Mutating a nanobody against a Cellulomonas aerilata anti-sigma factor antagonist

The target was an anti-sigma factor antagonist from Cellulomonas aerilata, and the site was a mostly helical surface with adjoining loops. All the structures and binding outcomes here were computed, not measured.

Target sequence: MIGDGGRRESAVDASARTTTYGDHVVVHVAGDIDVHTVGLLRDHLGPPVEAGRDLVVDLSRVTFLDSTGLGVLVTARKKADVRGGRMQLVVAGERVMKVFRITALTRLFTIHPTLETALAT

Starting nanobody: QVQLVESGGGLVQAGGSLRLSCAASGSVSSILQMGWYRQAPGKERELVAAILIGYGTTYYADSVKGRFTISRDNAKNTVYLQMNSLKPEDTAVYYCAALSRRTMEPYWGQGTQVTVSS

Computed backbone of the complex, before any changes:
């Protein structure tokens, strides 16, 4: 049963879960975020963004992030601004960090190397 | 390979408007983002505005938000930058860029000069 993706296949080897740490809402994301899995990310970001919460998106376990995933993140950031919330990211891997650098999204997001650092704000 | 051709730059008085165009040709199906960067003398090239291919999500540098609008004509593989309420500090060479998903490297246009006089 372990490794049988067909029965737990809500988003082919991708996952998200939401937790609360003090004043922060943390959305933990793992796996490949692309057109097939991006809905998982969007659905977890929606409620805290709409509520104007202080949101941290932990991408430290994300292995791949394409333009659809980037679009969801940018849209969420815009809405957080409108709702008076804050949105910060955790990016640990160089592969995903390169995506933020080459798209110049490092200028739009506050990005932390660890969840610990993000939560200290 | 992707080729980018910019047009629309020029001299304009402060408070005025300009519209830049960038037409992409070649291997355009691999583009994940198109955008505009600018470089003033003695400064580093900086993002101005970008549009993510797919859903068409846009984003802007804080210094231009509310004044500049990026848009895309899918049929012509062309992006536009509408620049309103121009300020002297907007004076720069403006470069179109296309980021290829395949190579993860930007393709650059030759640049077009925008000069805003006070």
């Amino acid at each position: 049963m372990i490794g049988d993706g067909g029965r737990r296949e809500s988003a082919v080897d991708a996952s998200a879960r939401t937790t609360t740490y003090g004043d922060h809402v943390v959305v933990h994301v793992a796996g490949d975020i692309d057109v097939h899995t991006v809905g998982l990310l969007r659905d977890h970001l929606g409620p805290p963004v709409e509520a104007g919460r202080d949101l941290v998106v932990d991408l430290s376990r994300v292995t791949f992030l394409d333009s659809t995933g980037l679009g969801v993140l940018v849209t969420a950031r815009k809405k957080a601004d409108v709702r008076g919330g804050r949105m910060q990211l955790v990016v640990a891997g160089e592969r995903v960090m390169k995506v933020f650098r080459i798209t110049a999204l490092t200028r739009l997001f506050t990005i932390h190397p660890t969840l610990e650092t993000a939560l200290a704000t | 390979q992707v080729q980018l051709v910019e047009s629309g730059g020029g001299l304009v008085q402060a408070g005025g408007s300009l519209r830049l165009s960038c037409a992409a040709s070649g291997s355009v199906s691999s583009i994940l983002q198109m955008g505009w960067y600018r470089q003033a003398p003695g400064k580093e090239r900086e993002l101005v505005a970008a549009i993510l291919i797919g859903y068409g999500t846009t984003y802007y540098a804080d210094s231009v938000k509310g004044r500049f609008t990026i848009s895309r004509d899918n049929a012509k593989n062309t992006v536009y930058l509408q620049m309103n309420s121009l300020k002297p500090e907007d004076t720069a060479v403006y470069y179109c860029a296309a980021l290829s998903r395949r190579t993860m490297e930007p393709y650059w246009g030759q640049g077009t000069q925008v000069t805003v006089s006070s």

Numbering runs sequentially along each chain, not by an antibody scheme. The site drew on target residues from Phe64 to Lys78 and from Arg95 to Leu108. Initially, the nanobody's CDR2 loop lay along the first stretch and reached into the second, which CDR1, CDR3 and the framework also touched. Each mutation was made on the best design so far, called the working design, and compared with it.

Design 1. The Pro106Gln variant was a weaker predicted binder than the starting nanobody. Pro106 in CDR3 had no steady contact with the target, and the glutamine only grazed target Ile102. Binder Leu32 and Tyr55 gained packing on target Ser67 and Gly71 respectively, so the contacts did not explain the decline. The proline stayed.

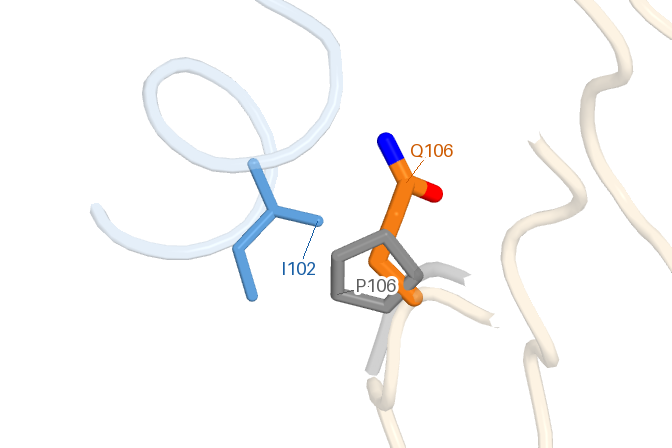
Pro106Gln beside target Ile102, with the old side chain in gray, the new one in orange and target residues in blue. The close-ups each come from a single predicted structure, whose polar contacts are dashed; the text follows the consensus of the predictions, so the two can differ.

Design 2. Tyr59Gly came out far worse than the working design in the predictions and was dropped. Tyr59 in CDR2 had rested against target Val74, Leu105 and Leu108 while hydrogen bonding to the backbone of target Thr103. With glycine, the complex could not be modelled reliably, probably because nothing remained to cover that hydrophobic patch or make the bond.

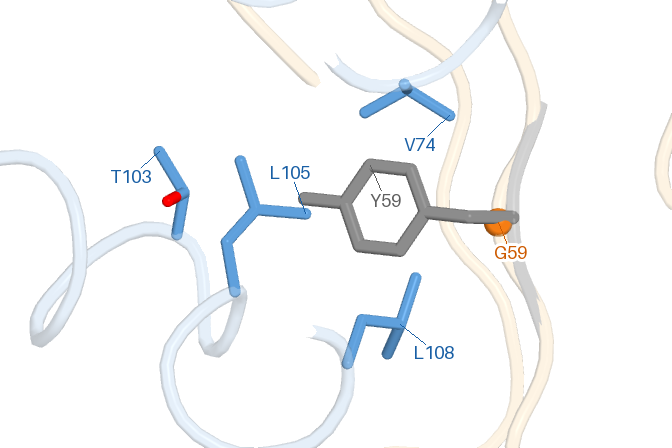
Tyr59Gly laid onto the earlier pose, with target Val74, Thr103, Leu105 and Leu108.

Design 3. Carrying Leu99Ser, the modelled complex appeared more stable, and this became the working design. Leu99 in CDR3 had leaned on target Ile102 and Thr103, whereas serine stayed against Ile102 and hydrogen bonded to its backbone. Binder Arg101 reached target Phe64, and the backbones of binder Arg101 and Thr103 bonded to target Lys98, although binder Met104 left target Ile102. A small polar residue may have let the loop settle more favorably.

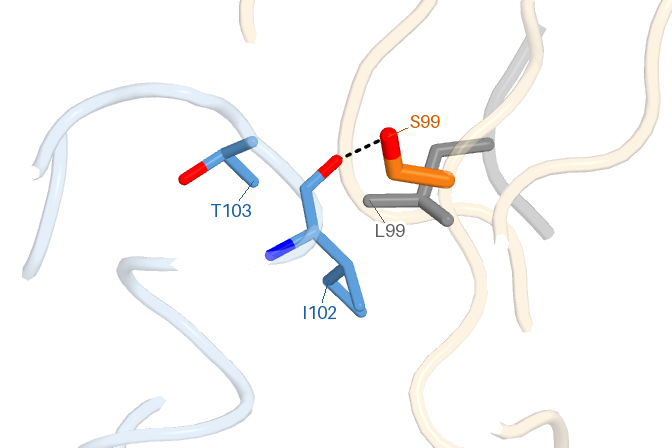
Leu99Ser with target Ile102 and Thr103.

Design 4. Honestly, the Leu52Gln mutant looked like a big step backward in predicted binding. Leu52 in CDR2 had sat against target Leu70, and the mutant gave no trustworthy binding geometry. A polar amide was presumably a poor partner for that greasy side chain, and the leucine was kept.

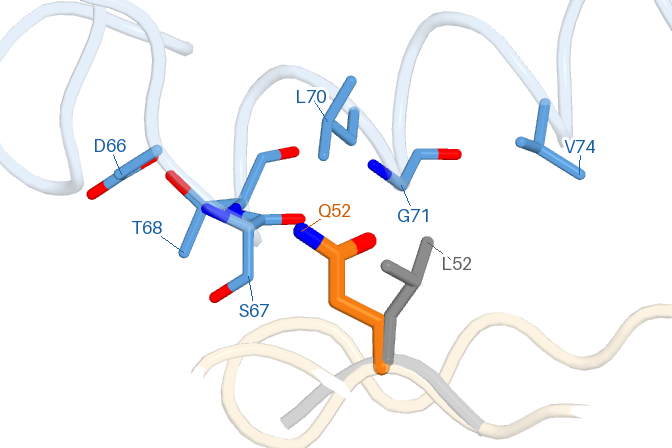
Leu52Gln laid onto the earlier pose, near target Ser67, Leu70, Gly71 and Val74.

Design 5. The Tyr59Asn variant was compared with the working design, and its predicted binding was judged far worse. Tyrosine's bond to the target Thr103 backbone and its contact with target Leu105 both vanished. Asparagine made no lasting contact, probably being too short to reach. Binder Leu32 picked up target Ile102, but the variant was discarded.

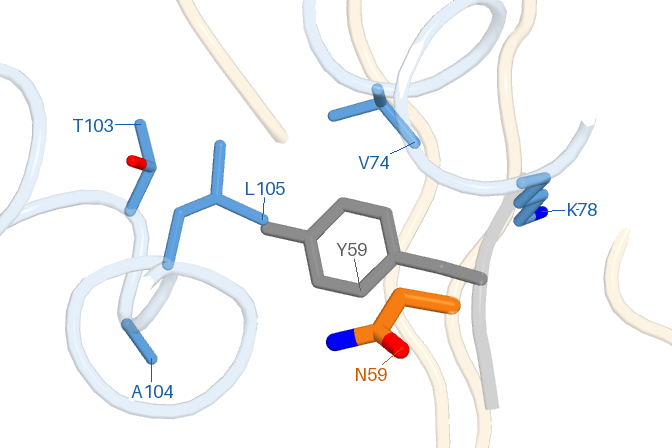
Tyr59Asn with target Val74, Lys78, Thr103 and Leu105.

Design 6. Predicted binding by the Thr57Lys variant trailed far behind that of the working design. Thr57 in CDR2 had nestled against target Gly71 and Val74, and the lysine variant could not be placed with confidence. Glycine lets a partner approach a helix closely, which likely left little room for a long, charged side chain. Threonine stayed.

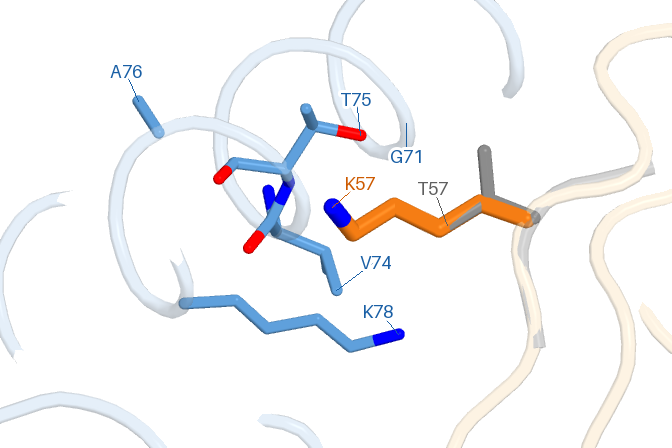
Thr57Lys laid onto the earlier pose, near target Gly71, Val74, Thr75 and Lys78.

Design 7. The Thr58Tyr variant was a far weaker predicted binder and was set aside. Binder Thr58 had hydrogen bonded to target Lys78 through its backbone, and no dependable pose emerged with tyrosine. That bond alone did not explain a side-chain preference, though the bulky ring may have disturbed the local shape of CDR2.

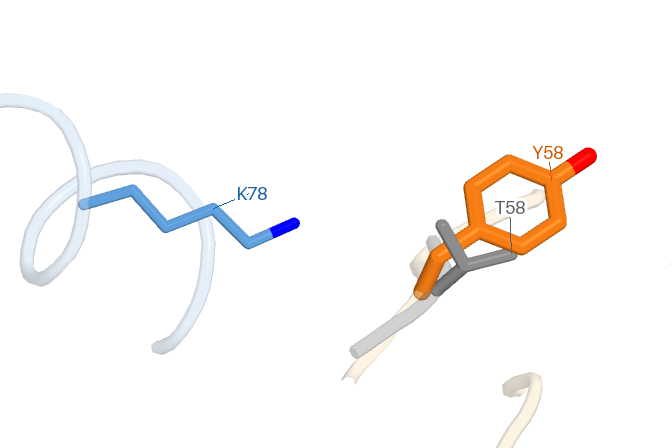
Thr58Tyr laid onto the earlier pose, beside target Lys78.

Design 8. Against the working design, Leu52Phe was computed to be far worse and was rejected. Where binder Leu52 had met target Leu70, phenylalanine left the docking uncertain. Together with the glutamine result, this suggested that the position needed leucine's size and shape as well as its hydrophobicity.

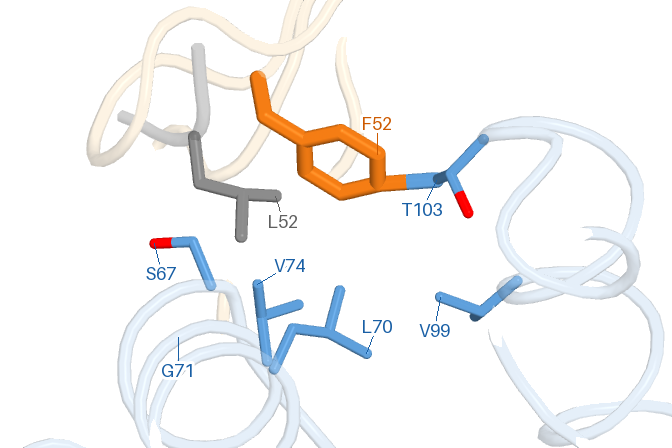
Leu52Phe with target Ser67, Leu70, Val74, Val99 and Thr103.

Design 9. With Tyr59Trp, the modelled complex appeared much less stable, so tyrosine remained. Tryptophan lay against target Val74 and Leu105, and binder Tyr55 gained contact with target Gly71, but the bond to the target Thr103 backbone was gone. Aromatic packing apparently could not replace a ring tipped with a well-placed hydroxyl.

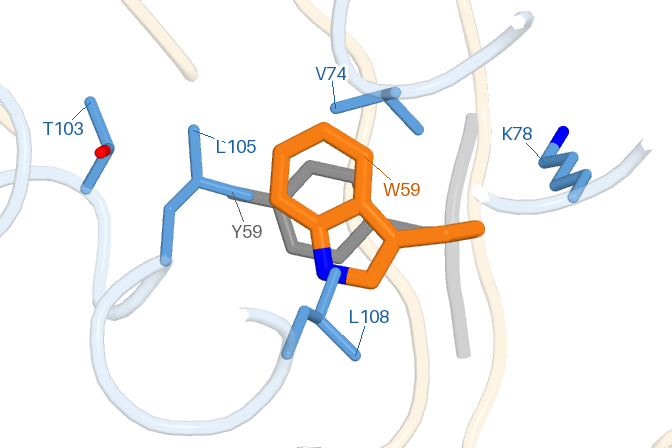
Tyr59Trp with target Val74, Thr103, Leu105 and Leu108.

Design 10. The Ile53Leu mutant looked like a wash in predicted binding and was not carried forward. Both versions of this CDR2 residue merely brushed target Ser67, so there was probably little to gain or lose by swapping isomers.

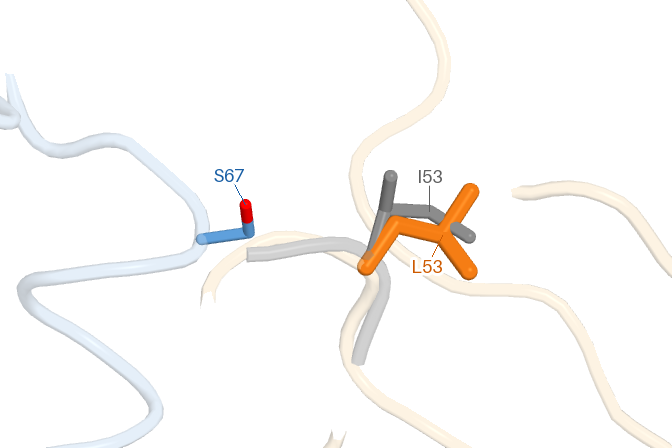
Ile53Leu beside target Ser67.

Design 11. When Thr57Leu was weighed against the working design, its computed binding was judged far worse. Threonine's fit against target Gly71 and Val74 gave way to an unreliable model, and the mutation was dropped. Since neutral leucine fared like lysine, excess size seemed a likelier cause than charge alone.

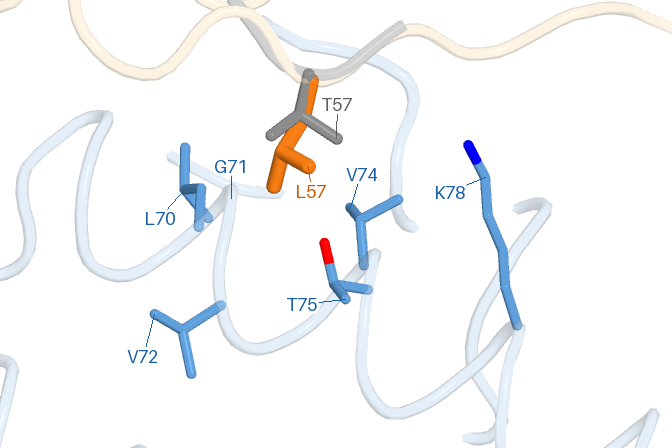
Thr57Leu laid onto the earlier pose, near target Leu70, Gly71, Val74 and Thr75.

Design 12. Predicted binding by the Tyr55Gly variant surpassed that of the working design. Tyr55 in CDR2 had rested on target Thr68, while glycine had no steady contact, and binder Leu52 now reached target Ser67. Losing the ring, or gaining glycine's backbone freedom, may have helped the loop seat itself. The working design became Tyr55Gly+Leu99Ser.

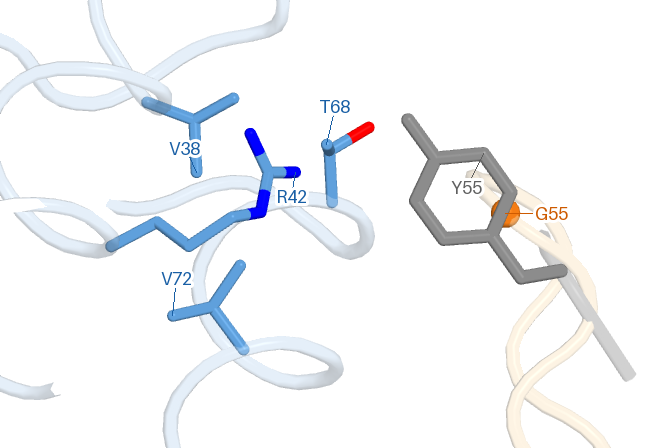
Tyr55Gly with target Val38, Arg42, Thr68 and Val72.

Design 13. The Pro106Gln variant, tried on this new background, was a stronger predicted binder and became the working design. Proline had only skimmed target Ile102, but glutamine packed against it and hydrogen bonded to its backbone. The pose shifted: binder Leu47 met target Ala104, and binder Met104 touched target Val99 and bonded through its own backbone to target Lys98. In exchange, binder Leu52 left target Ser67, and binder Arg101 lost its bonds to target Leu65 and Lys98. The same mutation had hurt in design 1, so the intervening changes presumably let the amide reach its partner, though neither was tested alone with it.

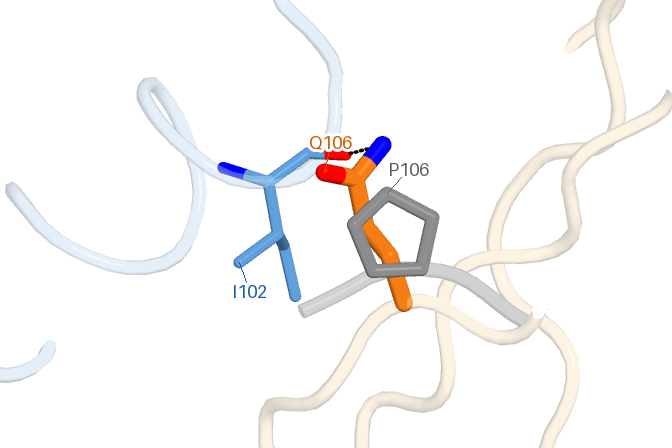
Pro106Gln beside target Ile102.

Design 14. Ser99Asn came out worse than the working design in the calculations, and serine stayed. Asparagine preserved both the packing on target Ile102 and the bond to its backbone. However, binder Tyr59 lost target Val74, and binder Met104 lost its bond to target Lys98. The larger side chain may have nudged the rest of the interface out of position.

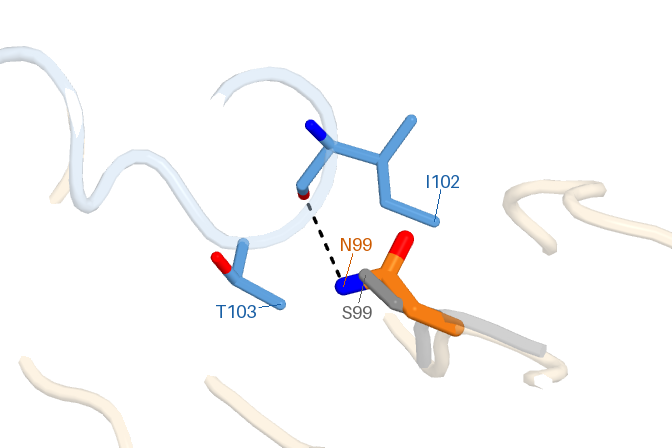
Ser99Asn with target Ile102 and Thr103.

Design 15. Carrying Gly54Leu, the modelled complex appeared about as stable as the working design, which was left unchanged. This CDR2 position bonded through its backbone to target Ser67 either way. Leucine added contact with target Thr68, and binder Leu52 regained target Ser67, but the extra packing apparently counted for little.

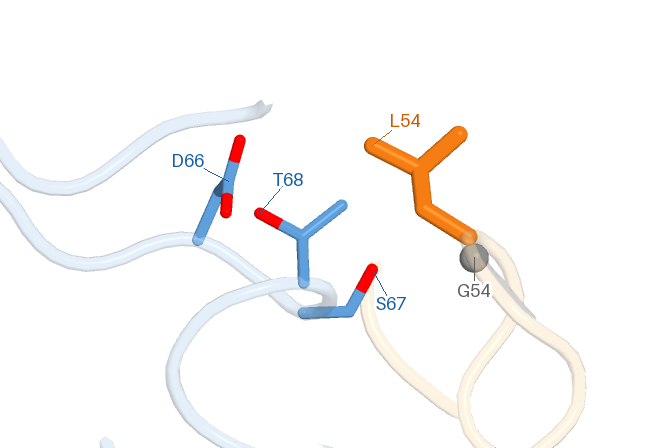
Gly54Leu with target Asp66, Ser67 and Thr68.

Design 16. Frankly, the Leu32Ile mutant looked like a draw in predicted binding, and it was not adopted. Leu32 in CDR1 had touched target Asp66, Ser67, Leu70 and Thr103. Isoleucine kept only Ser67 and Thr103, and binder Met104 lost its bond to target Lys98. Similar hydrophobic bulk seemed to be enough despite those losses.

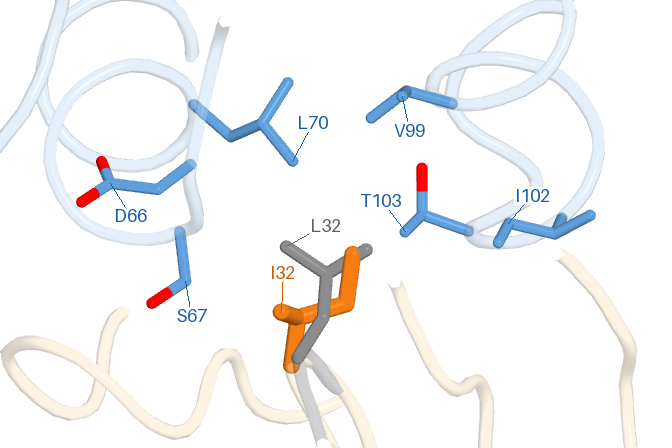
Leu32Ile with target Asp66, Ser67, Leu70 and Thr103.

Design 17. Tyr59Asn was assessed again on the current working design, and its predicted binding was judged far worse. Asparagine only grazed target Lys78 and Leu105, giving up tyrosine's hydrophobic packing and its bond to target Thr103. Binder Leu47 lost target Ala104 and binder Met104 its bond to target Lys98, although binder Leu52 regained target Ser67. The gains elsewhere had evidently not made the tyrosine dispensable, and it stayed.

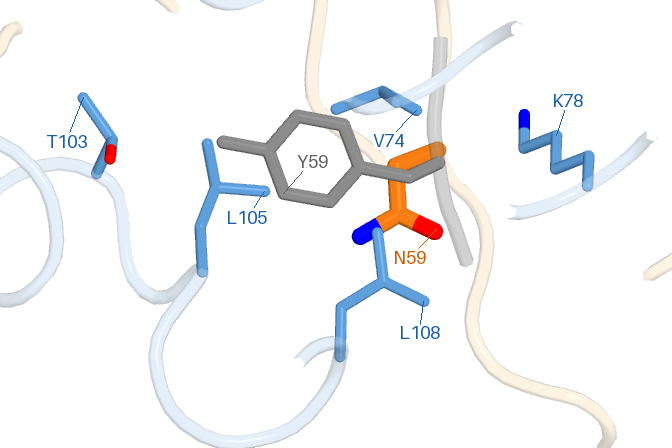
Tyr59Asn with target Val74, Lys78, Thr103, Leu105 and Leu108.

Design 18. Predicted binding by the Leu32Ser variant fell far short of the working design's, and it was discarded. Leucine had bridged target Asp66, Ser67 and Leu70 on one side and Thr103 on the other, whereas serine yielded no convincing complex. Given that isoleucine was tolerated, lost hydrophobic bulk was the likely cause.

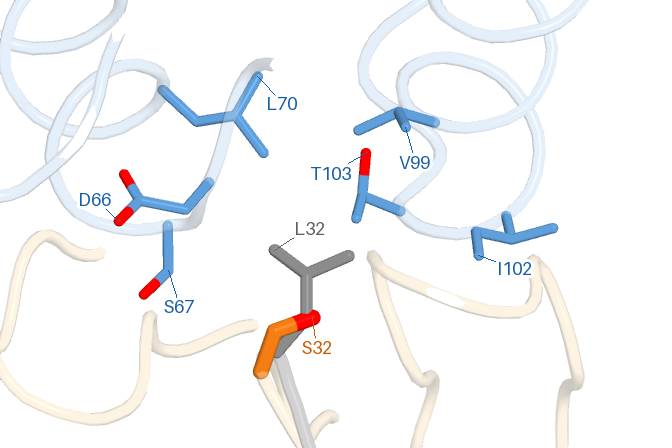
Leu32Ser laid onto the earlier pose, near target Asp66, Ser67, Leu70 and Thr103.

The best design overall was Tyr55Gly+Leu99Ser+Pro106Gln. It was predicted to bind far better than the starting nanobody, and its interface was modelled with confidence.

Final sequence: QVQLVESGGGLVQAGGSLRLSCAASGSVSSILQMGWYRQAPGKERELVAAILIGGGTTYYADSVKGRFTISRDNAKNTVYLQMNSLKPEDTAVYYCAASSRRTMEQYWGQGTQVTVSS

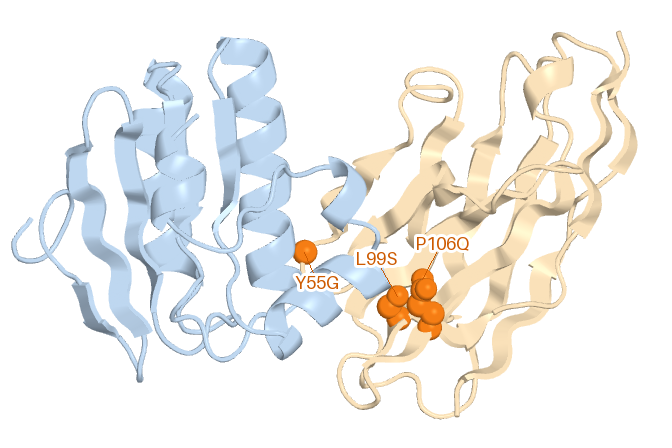
The final complex, with the target in pale blue, the nanobody in pale orange and the side chains that differ from the start as orange spheres.

For this target, the predictions favored a binder with Tyr59 covering target Val74, Leu105 and Leu108 and bonding to the target Thr103 backbone. They also favored binder Leu52 against target Leu70, a compact Thr57 against target Gly71 and Val74, Thr58 beside target Lys78, and leucine or isoleucine at position 32. In CDR3, they preferred polar side chains that bonded to the target Ile102 backbone: a small serine at 99 and, with Gly55 and Ser99 already present, glutamine at 106. Glycine was preferred over tyrosine at binder position 55, while 53 and 54 tolerated leucine without gain. The binder changes to avoid, going by the predictions, were replacing Tyr59, enlarging Thr57 or Thr58, putting a polar or aromatic residue at 52, and making position 32 small and polar.